A nanobody against a putative pre-16S rRNA nuclease from Holospora

Our site centres on a phenylalanine, lying in a strand of the target with helices nearby. The target is a putative pre-16S rRNA nuclease from Holospora, possibly one domain of it, and the binder is a nanobody. Every structure and ranking here is a computer prediction, with nothing measured at the bench.

Here is the target: MRQSISLENHIASGLSGCCLGIDLGKKFTGISISNPENTLAVPLKTLPTSSYDRLGKKVVEILRDYSVSWIVLGLPLNLDGSWSKGCDLVSKFSEFLAPYPVCFWDERLSTVSARRLLCPGSKNVNAQAAAVILQHALDRLNYLKNMTRNQDV

And here is the starting nanobody: QVQLQESGGGTVQPGGSLKLSCSAAPEFRLSNYNVGWFRQAPGQEREFVAGILRNGGTTYYADSVKGRFTISRDNAMNAVYLQMNSVKAEDTAVYYCAAGFVILGRDPWDELRYWGQGTQVTVSS

Predicted structure:
């Protein structure tokens, strides 16, 4: 679409404040969090992936406790970019996070498998993977915000 | 699964006005989605008409309808509307409502996964 870059710029300009990153897994769900300036993501915790209703309630408690403004949720697209079964699950889970703004992050855009790099000696692999996903999304948003400022000149 | 329902279609004279509605069951909150209107005339490809984003509610329009059509959202009614003014014969089509997500790095209108069944709009003298 002729408006895709402009659309991303508009989305970026409307997203500010502390962000929660979520890596929804089959058995465990990784949670990460950003600083209010959206420049740095850090791992926060790992939750067991229970029913999406129960998991959603636990995530909403975190969103409230940390005064989170918006969410990045990892999207496990197939390598060819097609919609996977995992994407359907992530989409369904996102409905339990209303009314918080949710943006999805294409996990294929992560150039390094966080799980493979974090597996040896790591106690919190899922939260670390969530932090990688969130960091990449924040880097994209900051890039888009810089493009918006340049276009205003 | 088909949970979106369009209504408000019908016959209208050139230059007239018509308002389409897209609604969903209470458990399918349209406020969680980007919502778009598309149309398809006989023998033609389905084309984008107008869209409204989840985040911030920004609206977008195809060039062919800009200035004549207005999309709006009413979260309390769980509905999205397409106000069609100054209609032309070329606006005759089946109009579809669709809903989807923001995926960073991709066009949001390419990712609309939920579609209604369509409502016919006919512009005729």
């Amino acid at each position: 679409m002729r408006q895709s870059i402009s659309l991303e710029n508009h989305i970026a300009s409307g997203l500010s404040g502390c962000c929660l990153g979520i890596d929804l897994g089959k058995k465990f769900t990784g949670i990460s969090i950003s600083n209010p300036e959206n420049t740095l993501a850090v791992p926060l915790k790992t939750l067991p992936t229970s029913s999406y209703d129960r998991l959603g309630k636990k995530v909403v408690e975190i969103l409230r406790d940390y005064s989170v403004s918006w969410i990045v949720l990892g999207l496990p697209l197939n390598l060819d970019g097609s919609w996977s079964k995992g994407c359907d699950l992530v989409s369904k889970f996102s409905e339990f996070l209303a009314p918080y703004p949710v943006c999805f992050w294409d996990e294929r855009l992560s150039t390094v498998s966080a799980r493979r790099l974090l597996c040896p000696g790591s106690k919190n692999v899922n939260a670390q993977a969530a932090a990688v996903i969130l960091q990449h999304a924040l880097d994209r948003l900051n890039y888009l915000k810089n493009m918006t400022r340049n276009q205003d000149v | 699964q088909v949970q979106l329902q369009e209504s408000g279609g019908g016959t209208v004279q050139p230059g007239g006005s018509l308002k389409l509605s897209c609604s969903a069951a209470p458990e399918f909150r349209l406020s969680n989605y980007n919502v778009g209107w598309f149309r398809q005339a006989p023998g033609q490809e389905r084309e984008f008409v107008a869209g409204i984003l989840r985040n911030g509610g920004t609206t977008y329009y195809a060039d062919s309808v800009k200035g004549r059509f207005t999309i709006s959202r009413d979260n309390a009614m769980n509905a999205v509307y397409l106000q069609m003014n100054s209609v032309k014969a070329e606006d005759t089509a089946v109009y579809y409502c669709a809903a989807g997500f923001v995926i960073l790095g991709r066009d949001p209108w390419d990712e609309l996964r939920y579609w209604g069944q369509g409502t016919q709009v006919t512009v005729s003298s």

Numbering runs sequentially along each chain, without an antibody scheme. That phenylalanine is the target's Phe104, and the nanobody's CDR3 loop pairs with its backbone. We compare each variant with the baseline, the best design so far.

We begin with Tyr33Asp in CDR1 and Leu104Ser in CDR3, and the pair ranks worse. Tyr33 has no lasting contact, but Leu104 hydrogen-bonds to the backbone of target Phe104 and rests against Cys103, Trp105 and Ala137. Serine would give up that hydrophobic bulk. No reliable complex emerges, though, and we cannot separate the edits.

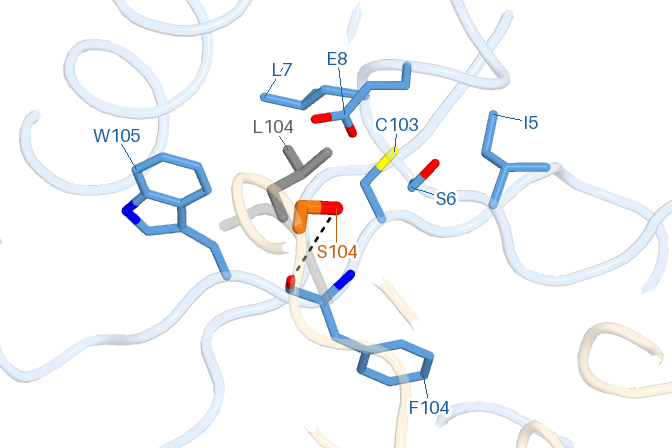
Leu104Ser near target Cys103, Phe104 and Trp105, with the old side chain gray, the new one orange and target residues blue. Only one of the repeated predictions is pictured each time, with dashes for its possible hydrogen bonds; a bond that most other predictions lack is treated as absent in the text.

Tyr33Ile with Arg113Phe ranks worse, too. In CDR3, Arg113 lies against the target's Trp83 and forms a salt bridge with Asp88. Phenylalanine cannot supply that charge, a plausible cost, although the variant's placement is too uncertain to tell.

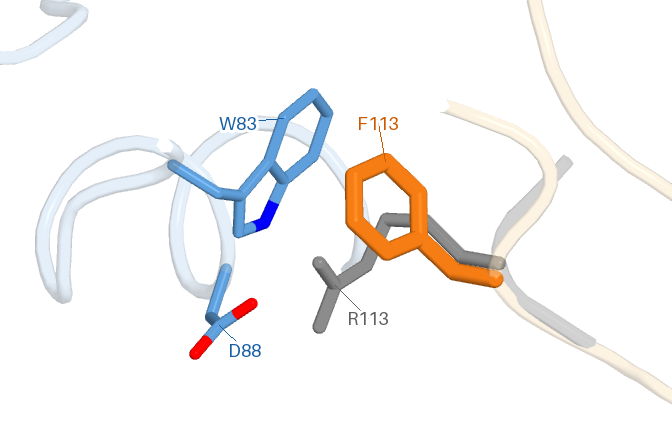
Arg113Phe, laid onto the baseline pose, beside target Trp83 and Asp88.

Next come Asn32Arg and Asp107Pro, for a worse ranking. Asn32 in CDR1 only grazes the target's Ala98, while Asp107 in CDR3 sits against Ser4. Proline might distort the loop, but without a dependable pose either edit could be responsible.

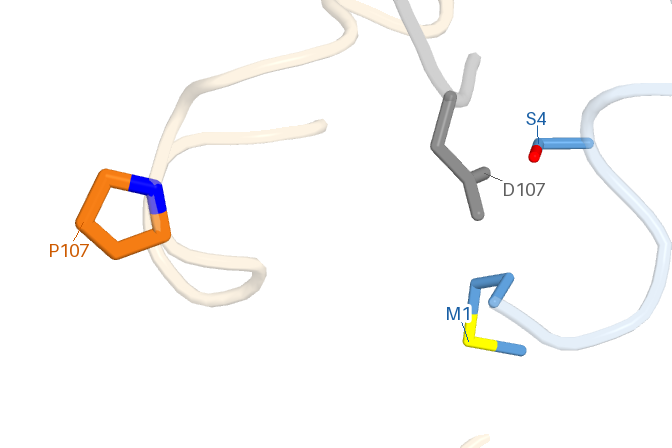
Asp107Pro, laid onto the baseline pose, near target Met1 and Ser4.

Phe101Trp, on its own, ranks worse. This CDR3 phenylalanine nestles among the target's Trp83, Ser91 and Phe104. With tryptophan the docking becomes uncertain, perhaps because the larger ring does not fit.

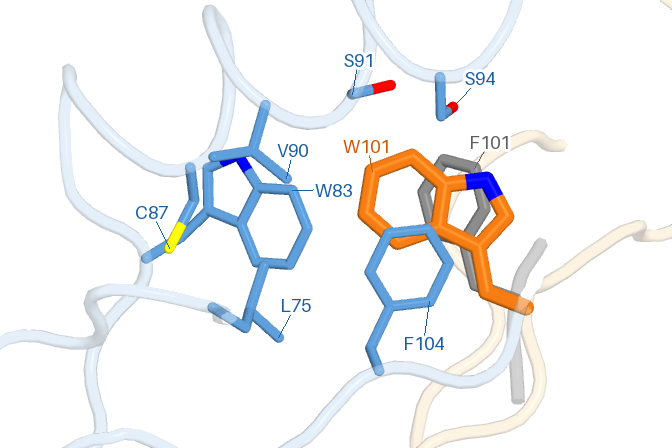
Phe101Trp among target Trp83, Ser91, Ser94 and Phe104.

Now Tyr33Arg, which ranks better. Where tyrosine had no steady partner, arginine makes a salt bridge with Glu95 on a target helix, and binder Arg106 gains a backbone hydrogen bond to Glu8. Positive charge seems to suit this spot, and neither aspartate nor isoleucine offered it. This is our new baseline.

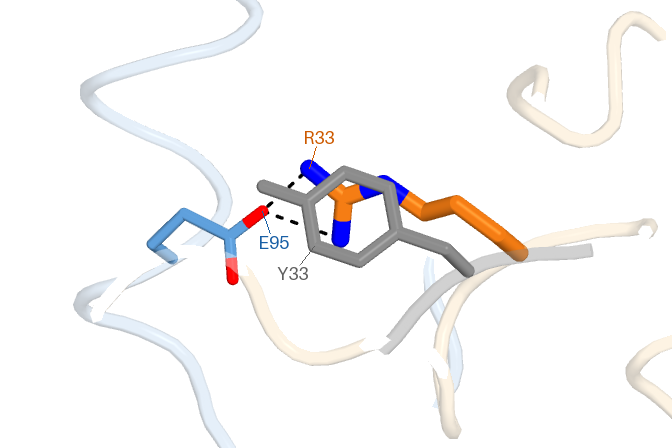
Tyr33Arg beside target Glu95.

With Leu104Trp and Tyr114Phe, both in CDR3, the design ranks far worse. Leu104 fits against the target's Trp105 and Ala137, whereas Tyr114 just brushes Ser91. One edit adds bulk, the other removes a hydroxyl, and no convincing pose remains.

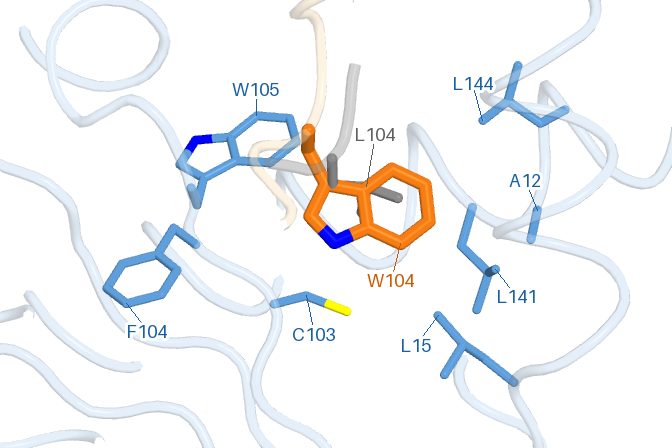
Leu104Trp near target Cys103, Phe104, Trp105 and Leu141.

Trp109Leu ranks far worse. The baseline's tryptophan, in CDR3, leans on the target's Leu7, and with leucine the complex is no longer well defined. One contact hardly explains so large a drop; the ring may also support the loop's shape.

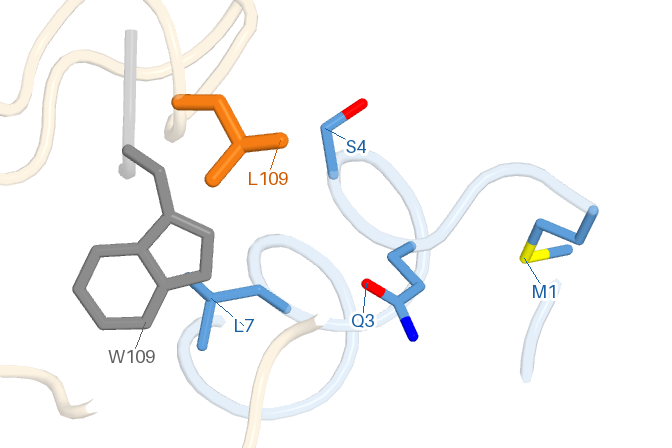
Trp109Leu near target Met1, Ser4 and Leu7.

What about Leu104Trp alone? It ranks far worse, again with no trustworthy pose, so this edit does the damage even without Tyr114Phe. Probably tryptophan is too large to sit by the target's Trp105 and Ala137 while the backbones stay paired.

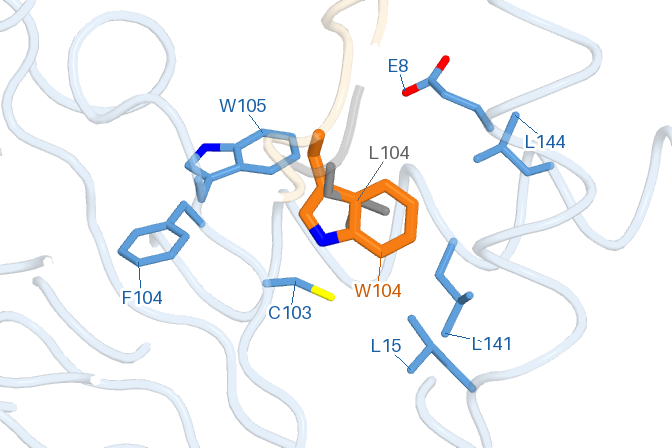
Leu104Trp near target Phe104, Trp105, Leu141 and Leu144.

Val102Thr and Arg106Gly, both in CDR3, give a variant that ranks worse. Threonine keeps valine's contact with target Cys103 and its backbone bond to Phe104. Glycine loses arginine's backbone hydrogen bond to Glu8 and its salt bridge with Asp106, while escaping the like charge of target Arg108. Binder Arg54 also loses its bond to the target's Val102 backbone. Those losses, or a looser loop, could explain the result.

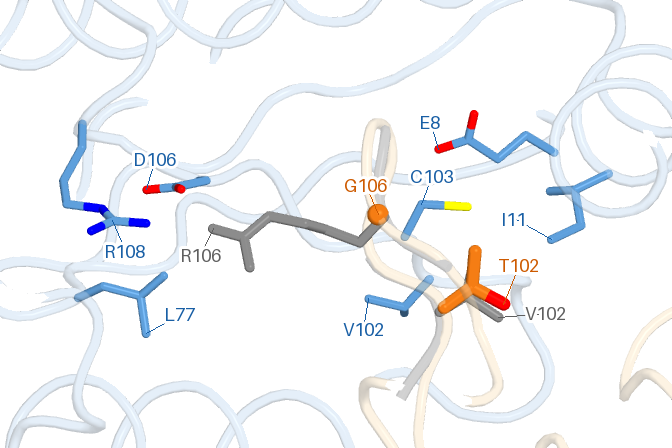
Val102Thr and Arg106Gly near target Glu8, Cys103, Asp106 and Arg108.

Arg106Gln with Asp107Asn ranks better and becomes the baseline. Glutamine also gives up the salt bridge and avoids target Arg108, but it retains the backbone bond to Glu8. Asparagine turns a simple contact with Ser4 into a hydrogen bond and adds a backbone bond to Glu8. Neutral amides may suit this patch of mixed charge, though the credit belongs to the pair.

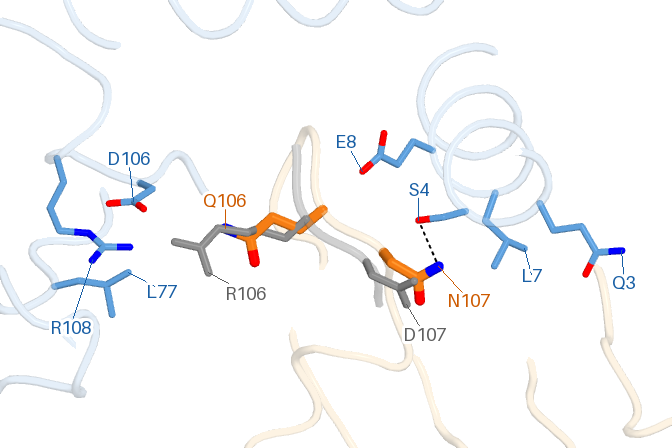
Arg106Gln and Asp107Asn near target Ser4, Glu8, Asp106 and Arg108.

Arg33Lys ranks better, and we carry it forward. Lysine keeps the salt bridge with target Glu95, while binder Gln106 loses its bond to Glu8 and Asn107 its bond to Ser4. The contacts do not account for this gain.

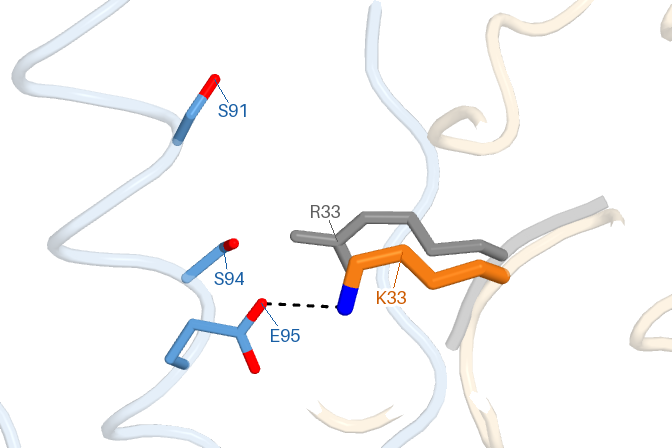
Arg33Lys beside target Ser91, Ser94 and Glu95.

Asn32Arg together with Val102Pro ranks better, and both stay. Asparagine only skimmed the target's Glu95. Arginine forms a salt bridge with it, hydrogen-bonds to the backbones of Ser94 and Tyr100, and lies along Ala98 and Pro99. Proline preserves valine's contacts, including the backbone bond to target Phe104, presumably through its carbonyl, and may stiffen the loop. Meanwhile binder Phe101 shifts from Trp83 and Ser91 toward Ser94, Glu95 and Val102 of the target, and binder Arg29 leaves Ala98. Neither edit is isolated, and Asn32Arg's earlier setback came with a different partner edit and baseline.

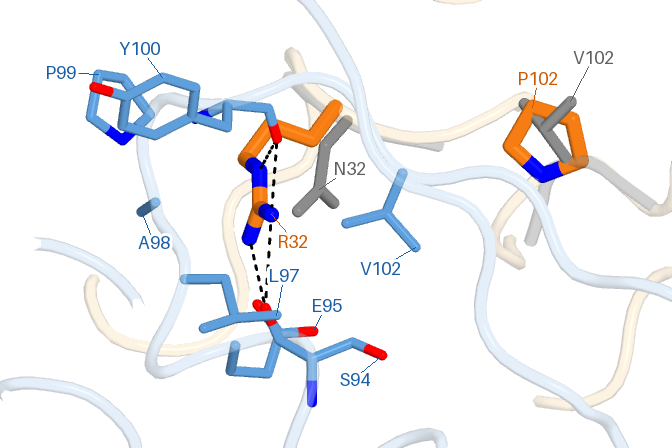
Asn32Arg and Val102Pro near target Ser94, Glu95, Ala98, Pro99 and Tyr100.

Take Leu104Pro with Gly105Ser, and the ranking is far worse, with no credible docking. Leu104 by now touches the target's Trp105, Ala137 and Leu141, and Gly105 lightly meets Glu8, Arg140 and Leu144. Proline lacks the amide hydrogen that pairing with Phe104 may need here, and serine could crowd its neighbours.

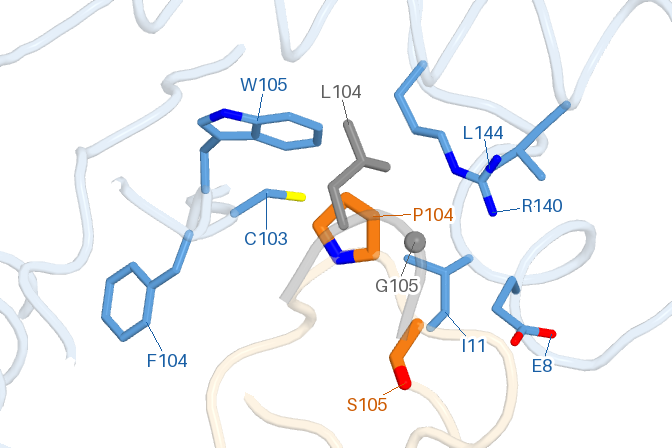
Leu104Pro and Gly105Ser, laid onto the baseline pose, near target Glu8, Phe104, Trp105 and Arg140.

Arg29Thr, in CDR1, ranks better and joins the baseline. Arginine hardly reached the target's Glu95, whereas threonine makes both backbone and side-chain hydrogen bonds to it. Binder Tyr114 also gains a bond to Asp88. With two positive residues already at Glu95, a short hydroxyl side chain may fit better than a third.

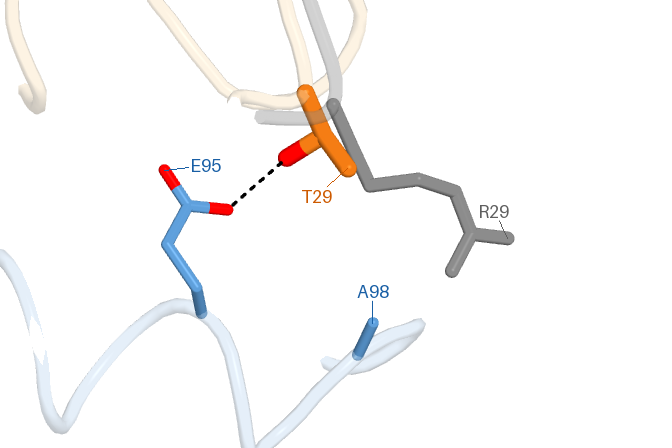
Arg29Thr beside target Glu95 and Ala98.

Phe101Val ranks worse. Valine still touches target Phe104 and picks up Trp83, but loses the ring's contacts with Ser94, Glu95 and Val102. Although binder Pro102 gains contact with Phe104, Arg32 loses its salt bridge and Tyr114 its packing against Ser91. With tryptophan also ranking worse, phenylalanine looks about the right size.

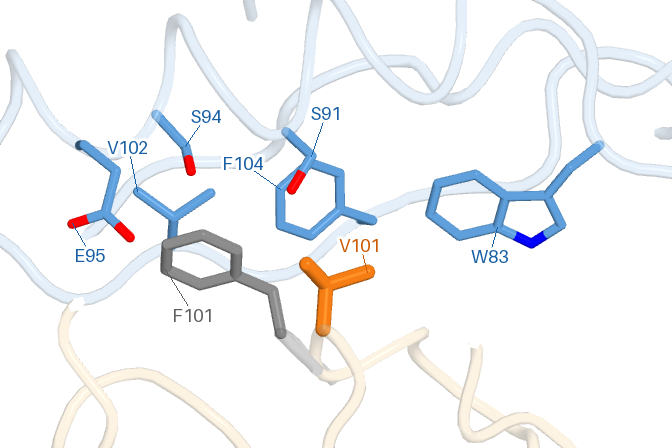
Phe101Val among target Trp83, Ser94, Glu95 and Phe104.

The best design therefore carries Arg29Thr, Asn32Arg, Tyr33Lys, Val102Pro, Arg106Gln and Asp107Asn. It ranks far better than the start, with a confidently predicted interface.

Its sequence is: QVQLQESGGGTVQPGGSLKLSCSAAPEFTLSRKNVGWFRQAPGQEREFVAGILRNGGTTYYADSVKGRFTISRDNAMNAVYLQMNSVKAEDTAVYYCAAGFPILGQNPWDELRYWGQGTQVTVSS

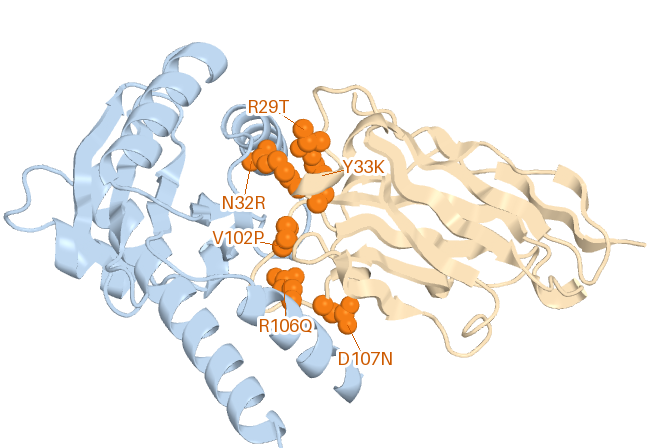
The final complex, with the target pale blue, the binder pale orange and side chains that differ from the start as orange spheres.

So what does this target want? The predictions favor a CDR3 paired with the backbone of target Phe104 through binder positions 102 and 104, with proline accepted at the first and leucine at the second. Phe101 and Ile103 supply hydrophobic packing alongside. In CDR1, they favor surrounding target Glu95 with a hydroxyl at 29 and positive charges at 32 and 33. Arg113 and Tyr114 meet target Asp88, while Leu53, Tyr60 and Pro108 cover the helix bearing the target's Leu7 and Ile11. Neutral amides do well as a pair at binder positions 106 and 107. The predictions disfavor resizing Phe101, enlarging Leu104 or shrinking Trp109 and, less certainly because those edits came in pairs, putting serine or proline at 104 or removing the charge at 113.